Biochemist: The site's only lysine sits in a loop, just after a proline. The target is a peptidoglycan-binding domain-containing protein from Clostridioides difficile, and the binder is a nanobody, numbered sequentially along its chain.

Target sequence: IIRYKKGYVFEVTGPKSYTLNVSNTVVGYNRVESGNPVHLVQLLCRTLDGSSIDDDSEFGPATYNAVKSLQGRLGLTRDGIVGRSHLASCRRALLEKRLSH

Starting nanobody: QVQLQESGGGLVQPGGSLRLSCAASGDISSSHTGGWYRQSPGKQRELVATINRRGRTYHVYSVKGRFTISRENAKNAWYLQMNSLKPEDTGVYYCHADISRRSDSWGQGTQVTVSS

Here is the predicted structure of the unmutated complex.
């Protein structure tokens, strides 16, 4: 489960659990392509857009396409790049689903 | 279950260098994504650098050109070479390993303090 905390801080609970500040993190090709920020992005796609992608913490073609799909749903540029504006839209959507603390 | 142990933190002057080490229990470091995260005072943990299973590295912008993540598979270890240290690099540094889709591990953290 993914929950919004505050600012650009998100909490993940499950088989992997962490709280992560992504205010200075950009996920995408030629940016952060692996690790917890990618896992967080994959969970956002699964939670907010019903994506079936694997949450394996690796940014590849499936994650890229899932990010672009979520960007379309959120009314963002479909560039596959997850920065602050993308994350801000995700936190608003999590609040609407009551996935916050 | 993999256990991680950080070492190499300490007090250093601005412009100095430190080398952090992360030793993994067991023979699985070469098949996993490794990473370094830091937690500055009053903030939540943030990514510093990652190294994937193929050896590809990523560094966040604030440390690019100054920090270098690397791995030594024969020793089940990865490292963070930290050069040109700044006071804003002060914090607790944690190593992390993605072991599988359903399993990961964190070290206990090592303090880095950059102060004159």
């Amino acid at each position: 489960i993914i929950r919004y905390k505050k600012g650009y801080v998100f909490e993940v609970t499950g088989p992997k659990s962490y709280t992560l500040n992504v205010s200075n993190t950009v996920v995408g090709y030629n940016r952060v392509e692996s690790g917890n920020p990618v896992h967080l992005v994959q969970l956002l796609c699964r939670t907010l857009d019903g994506s079936s992608i694997d949450d394996d913490s690796e940014f590849g073609p499936a994650t890229y396409n899932a990010v672009k799909s979520l960007q379309g749903r959120l009314g963002l540029t479909r560039d596959g790049i997850v920065g602050r504006s993308h994350l801000a839209s995700c936190r608003r959507a999590l609040l609407e689903k009551r996935l916050s603390h | 279950q993999v256990q991680l142990q950080e070492s190499g933190g300490g007090l250093v002057q601005p412009g100095g260098s430190l080398r952090l080490s992360c030793a993994a229990s067991g023979d699985i470091s070469s098949s996993h994504t490794g990473g370094w995260y830091r937690q500055s005072p009053g903030k939540q943990r943030e990514l510093v650098a990652t190294i994937n299973r193929r050896g590809r590295t990523y560094h966040v912008y604030s440390v690019k050109g100054r920090f270098t993540i690397s791995r030594e598979n024969a020793k089940n270890a990865w490292y963070l070479q930290m050069n040109s240290l700044k006071p804003e690099d002060t914090g607790v540094y944690y190593c992390h390993a993605d072991i599988s889709r359903r399993s990961d591990s964190w070290g206990q953290g090592t303090q880095v303090t950059v102060s004159s």

Structural biologist: That lysine is Lys16, and the site also includes an acidic loop from Asp54 to Glu58. All structures and binding effects here are computed, and none is an experimental measurement.

Biochemist: What does R102Y do in the nanobody's CDR3?

Structural biologist: It gives a predicted gain and becomes the incumbent, the design to beat. Both side chains rest against target Pro15, but an aromatic face probably suits the proline ring better. Binder Arg101 also gains a salt bridge to target Asp55.

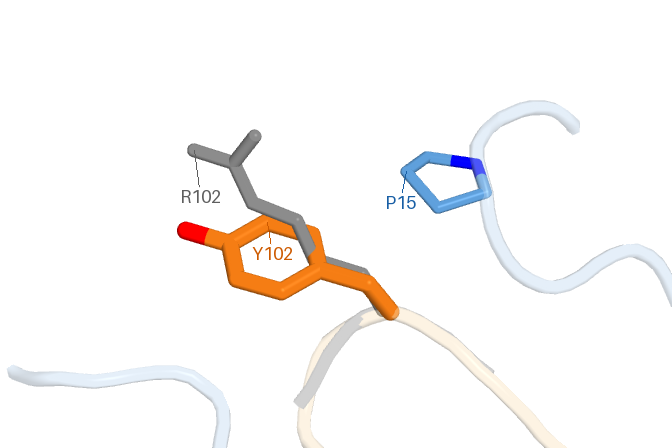
R102Y beside Pro15, with the old side chain gray, the new one orange and target residues blue. Here and below, any dashes link polar atoms that lie close in one sampled model; the discussion ignores those that don't recur across predictions.

Biochemist: And R56V with Y58H, in CDR2?

Structural biologist: The pair is predicted to be neutral, so the incumbent stays. Valine gives up the salt bridge to target Glu33, while histidine keeps tyrosine's packing and adds a hydrogen bond to the target's Arg31 backbone. These may offset each other.

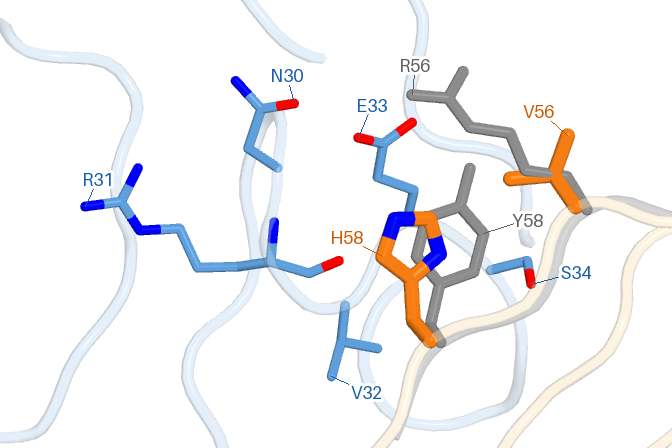
R56V and Y58H with target residues Asn30 to Ser34.

Biochemist: How about T33G in CDR1 with D104Q in CDR3?

Structural biologist: Predicted affinity rises, and both carry forward. Glycine loses threonine's hydrogen bond to target Glu58. Glutamine still lies against target Lys16 and adds a hydrogen bond to the Ser17 backbone. Neither substitution can be credited alone.

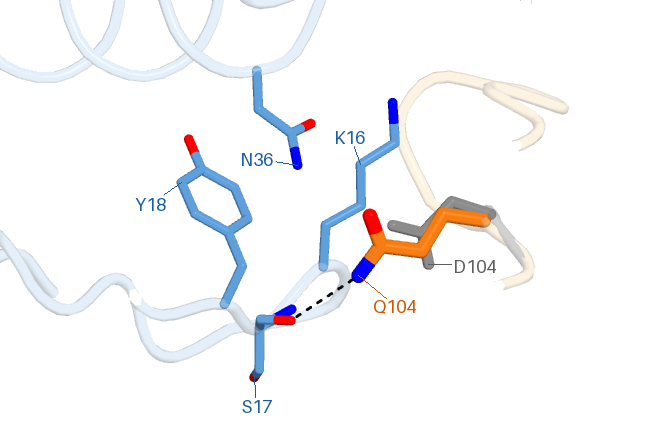
D104Q with target Lys16, Ser17, Tyr18 and Asn36.

Biochemist: What happens with N52Y in CDR2?

Structural biologist: A large predicted loss. Asparagine only grazes target Ser34 and Glu58. Tyrosine presses against both and bonds to the Glu33 backbone, but binder Thr50 stops packing against Ser34. The ring may crowd this spot despite its added contacts.

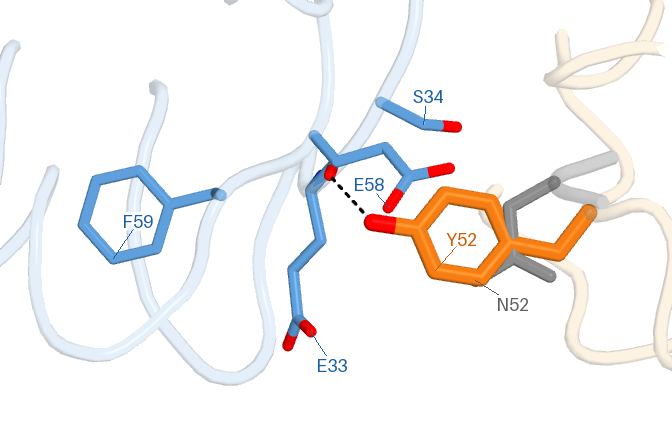
N52Y with target Glu33, Ser34, Glu58 and Phe59.

Biochemist: And D98L in CDR3?

Structural biologist: It scores far below the incumbent. Aspartate forms a salt bridge with target Lys16 and a hydrogen bond with Ser57. Leucine can make neither, and the candidate has no reliable predicted placement.

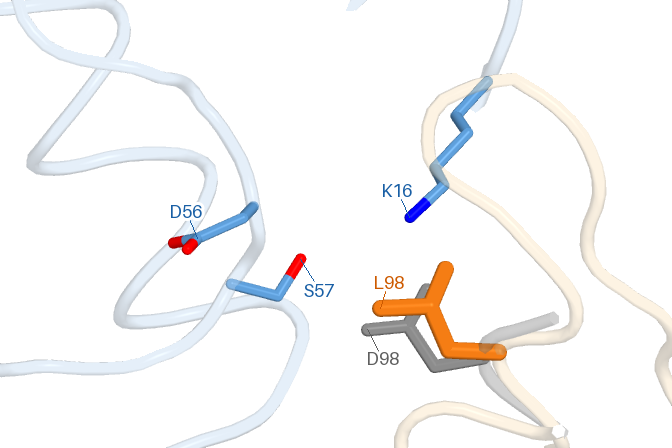
D98L overlaid on the earlier design's pose, near target Lys16, Asp56 and Ser57.

Biochemist: What about D98Y?

Structural biologist: That is predicted to be strongly deleterious, again with an uncertain pose. Tyrosine's hydroxyl can hydrogen-bond, but the bulky, uncharged ring presumably cannot replace a carboxylate beside target Lys16.

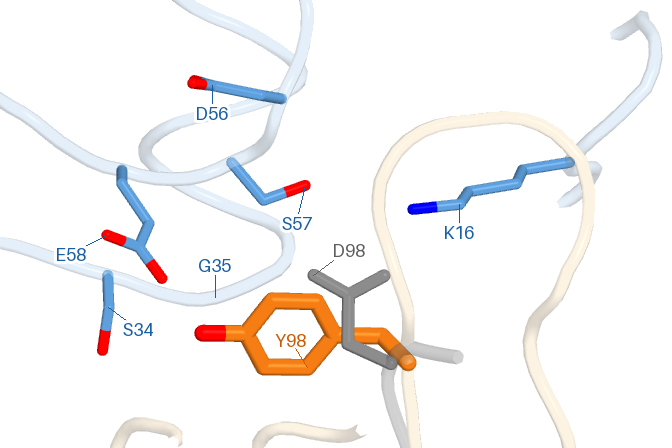
D98Y overlaid on the earlier design's pose, near target Lys16, Ser57 and Glu58.

Biochemist: How does Y58W fare in CDR2?

Structural biologist: Predicted affinity falls. The incumbent's tyrosine hydrogen-bonds to target Glu33, whereas tryptophan lies against Arg31 and Val32. Despite some gains elsewhere, binder Arg53 loses its salt bridge to Glu58, and binder Thr50 and Tyr102 lose packing. The larger ring may shift the fit.

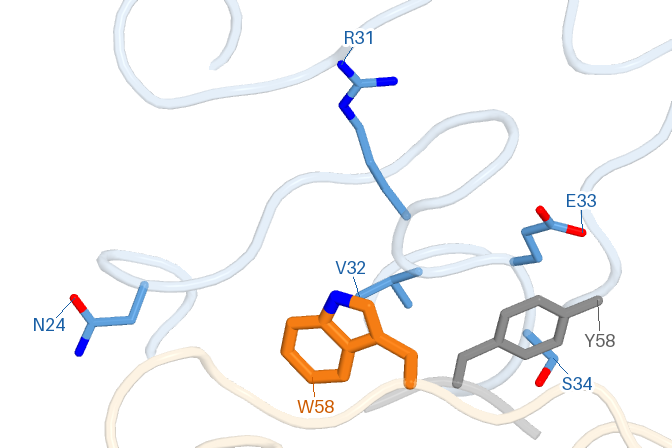
Y58W with target Asn24 and Arg31 to Ser34.

Biochemist: And H96R, at the base of CDR3?

Structural biologist: It is predicted to destabilize the complex severely. Histidine only brushes target Asn36, and arginine leaves no dependable pose. That faint contact does not explain so large an effect.

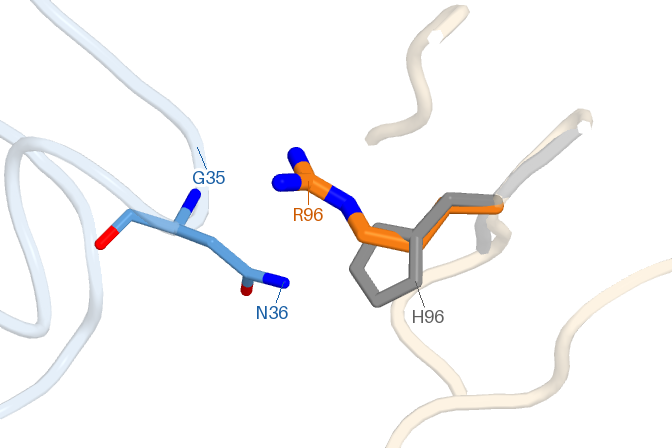
H96R overlaid on the earlier design's pose, near target Gly35 and Asn36.

Biochemist: What about R54L in CDR2 with R101I in CDR3?

Structural biologist: Together they give a predicted loss. Leucine drops a salt bridge to target Glu58. Isoleucine lies along target Asp54 to Asp56 without arginine's salt bridges. Both put hydrocarbon where positive charge met acid, so either could be responsible.

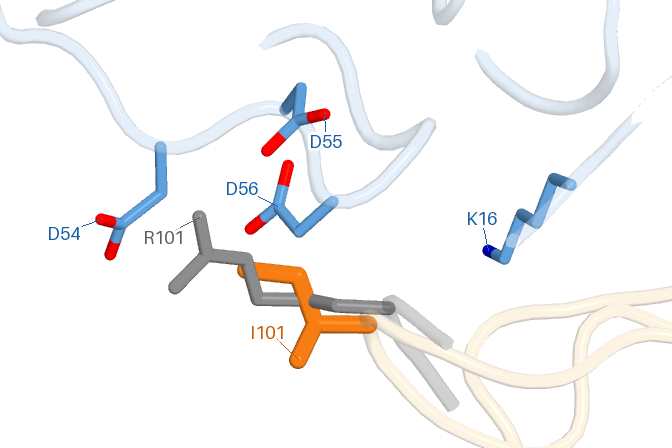
R101I with target Lys16, Asp54, Asp55 and Asp56.

Biochemist: And R53E in CDR2 with H96S?

Structural biologist: This candidate scores far below the incumbent. A salt bridge to target Glu58 turns into two negative charges side by side, and serine loses the light touch on Asn36. Repulsion is plausible, but the effects are not separated.

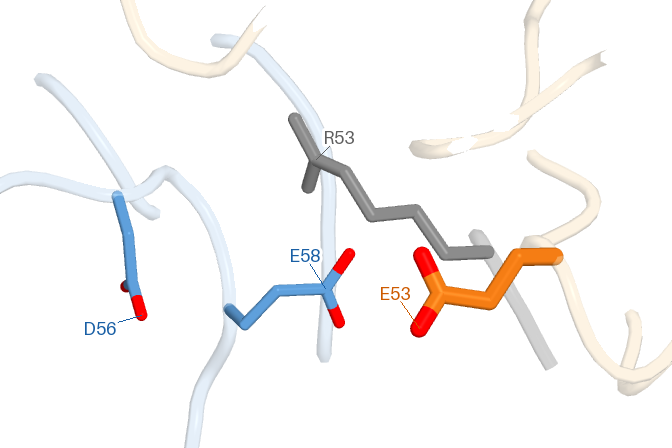
R53E with target Asp56 and Glu58.

Biochemist: What does R101Y do alone?

Structural biologist: It is predicted to be deleterious. Tyrosine hydrogen-bonds to target Asp54 and Asp55 where arginine forms salt bridges. The acidic loop seems to prefer a full positive charge, even with the target's Arg46 close by.

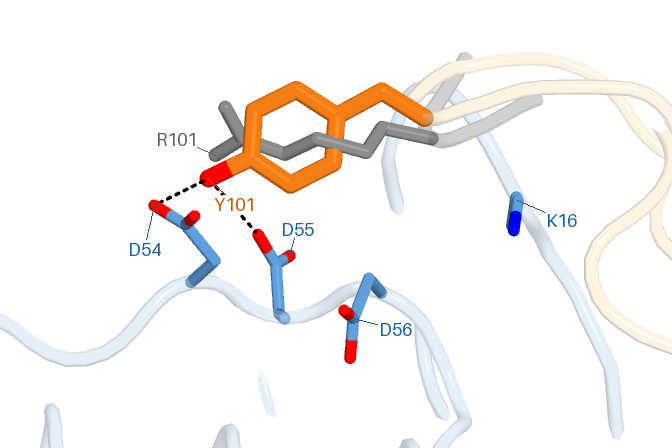
R101Y with target Lys16 and Asp54 to Asp56.

Biochemist: And S100Y with R101E, both in CDR3?

Structural biologist: Predicted affinity falls sharply. No trustworthy pose emerges, so the new contacts are unknown. Serine has a backbone hydrogen bond to target Lys16 that bulk might disturb, and glutamate would bring negative charge to the target's aspartates.

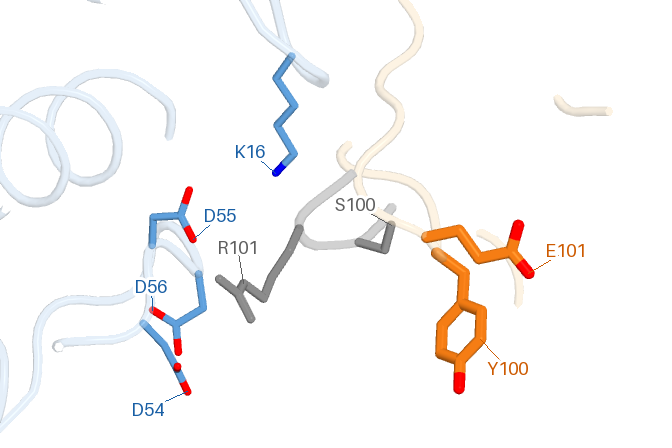
S100Y and R101E overlaid on the earlier design's pose, near target Lys16 and Asp54 to Asp56.

Biochemist: How about Y58Q?

Structural biologist: It is predicted to stabilize the complex and becomes the incumbent. Glutamine gives up tyrosine's hydrogen bond to target Glu33 and lies along Arg31, Val32 and Glu33. Binder Arg56 and Gln104 gain hydrogen bonds to target Asn30 and Asn36, respectively. A slimmer, flexible side chain may reach this loop without the disruption seen with tryptophan.

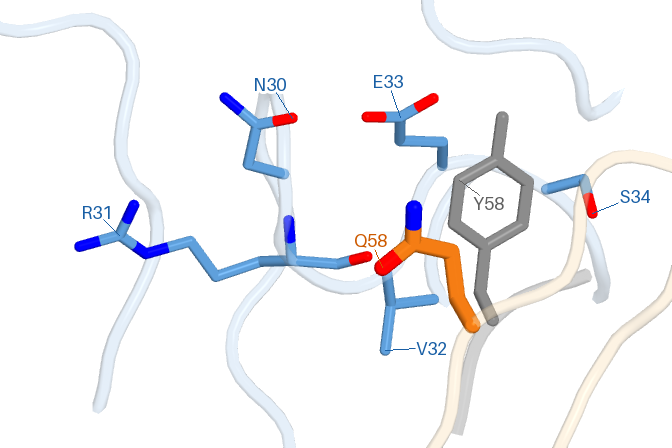
Y58Q with target residues Asn30 to Ser34.

Biochemist: What about R53T with D98E?

Structural biologist: The pair scores below the incumbent. Threonine only skims target Glu58, as arginine now does. Glutamate keeps the bonds to target Lys16 and Ser57, though binder Arg101 stops packing against Asp55. Its extra length might displace CDR3, but threonine could equally matter.

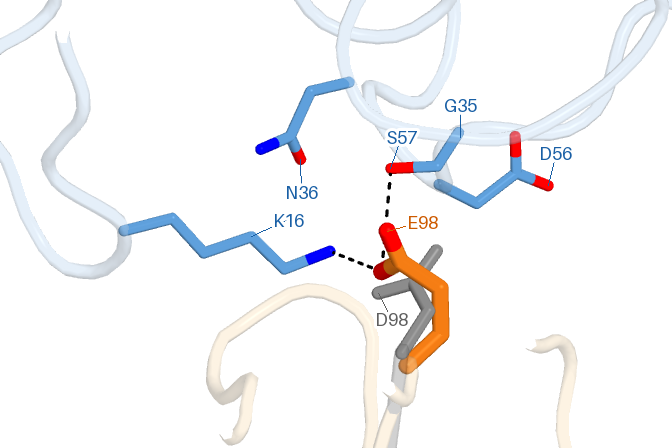
D98E with target Lys16, Asn36, Asp56 and Ser57.

Biochemist: And N52S?

Structural biologist: Predicted affinity is essentially unchanged, and the incumbent stays. Serine, like asparagine, hardly meets target Ser34 and Glu58. Binder Arg53 gains bonds to target Asp56 and Glu58, while binder Arg56 loses its bond to Asn30. A small polar residue seems sufficient.

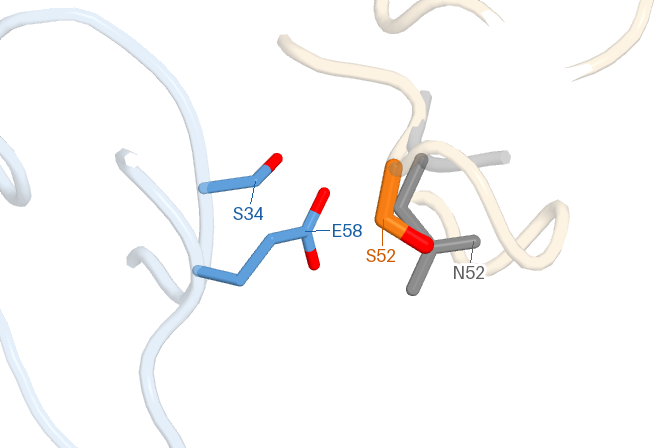
N52S with target Ser34 and Glu58.

Biochemist: How does R53L fare with S103G in CDR3?

Structural biologist: It brings a large predicted loss. The original residues make only glancing contact, arginine with target Glu58 and serine with Lys16, yet the candidate cannot be placed reliably. Lost charge or a looser CDR3 might matter, but the contacts do not settle it.

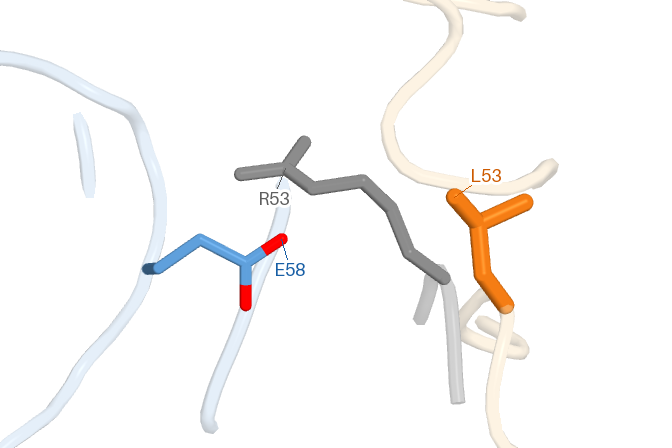
R53L overlaid on the earlier design's pose, near target Glu58.

Biochemist: And S100Q with R101M?

Structural biologist: They score far below the incumbent, with no convincing pose. Methionine is long like arginine but cannot form salt bridges with target Asp54 and Asp55. Glutamine might also unsettle serine's backbone bond to Lys16.

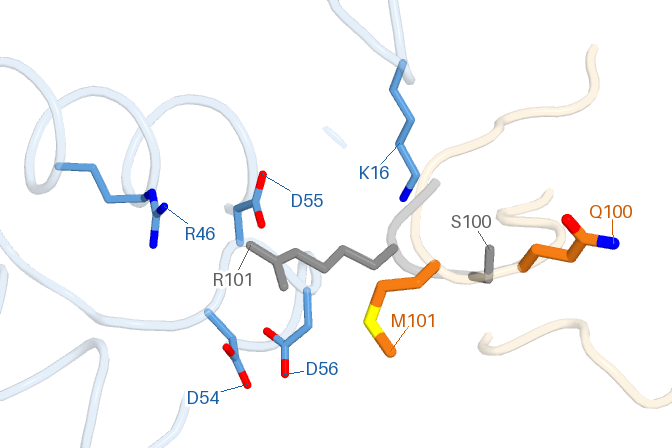
S100Q and R101M overlaid on the earlier design's pose, near target Lys16, Arg46 and Asp54 to Asp56.

Biochemist: What does T50W do in CDR2?

Structural biologist: It is predicted to destabilize the complex greatly. Tryptophan, like threonine, hydrogen-bonds to target Ser34, and it also reaches Gly35. However, binder Arg56 loses target Asn30 and binder Gln58 loses Arg31, suggesting that the ring pushes CDR2 away.

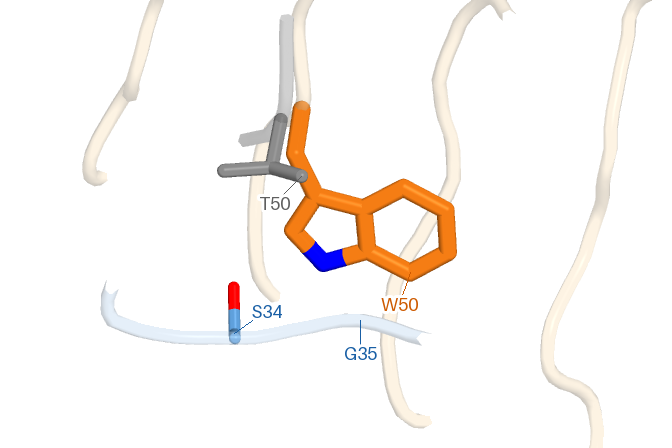
T50W with target Ser34 and Gly35.

Biochemist: Which design is best overall?

Structural biologist: The one carrying T33G, Y58Q, R102Y and D104Q. It scores far above the starting nanobody, and its predicted interface is confident.

Final sequence: QVQLQESGGGLVQPGGSLRLSCAASGDISSSHGGGWYRQSPGKQRELVATINRRGRTQHVYSVKGRFTISRENAKNAWYLQMNSLKPEDTGVYYCHADISRYSQSWGQGTQVTVSS

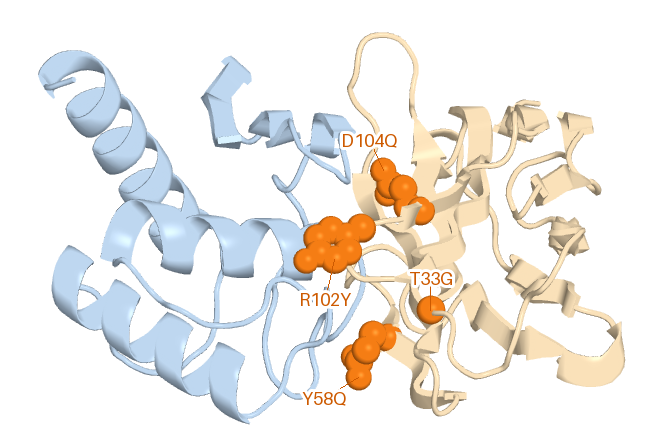
The final complex, with the target pale blue, the binder pale orange and side chains that differ from the start as orange spheres.

Biochemist: So what does this target want from a binder?

Structural biologist: The predictions favor matched charges in CDR3: binder Asp98 against target Lys16 and Ser57, and binder Arg101 against Asp54 and Asp55. Around them, they favor tyrosine at 102 on target Pro15 and retain Ser100 and Gln104 beside Lys16, although those two are never changed alone.

In CDR2 they favor compact polar residues at 50 and 52 near target Ser34, and glutamine at 58 along Arg31 to Glu33, with binder Arg56 paired to Glu33. The framework contributes too, though no candidate alters these contacts: binder Tyr37 and Leu47 cover target Leu20, Val32 and Pro37, while binder Gln44 to Glu46 meet the target's strands.

The predictions disfavor large rings at binder positions 50 and 52, tryptophan at 58, arginine at 96, and removing the charge at 98 or 101. Every candidate replacing binder Arg53 also scores lower, though always with a second substitution, so the cautious choice is to keep positive charge facing the acidic loop.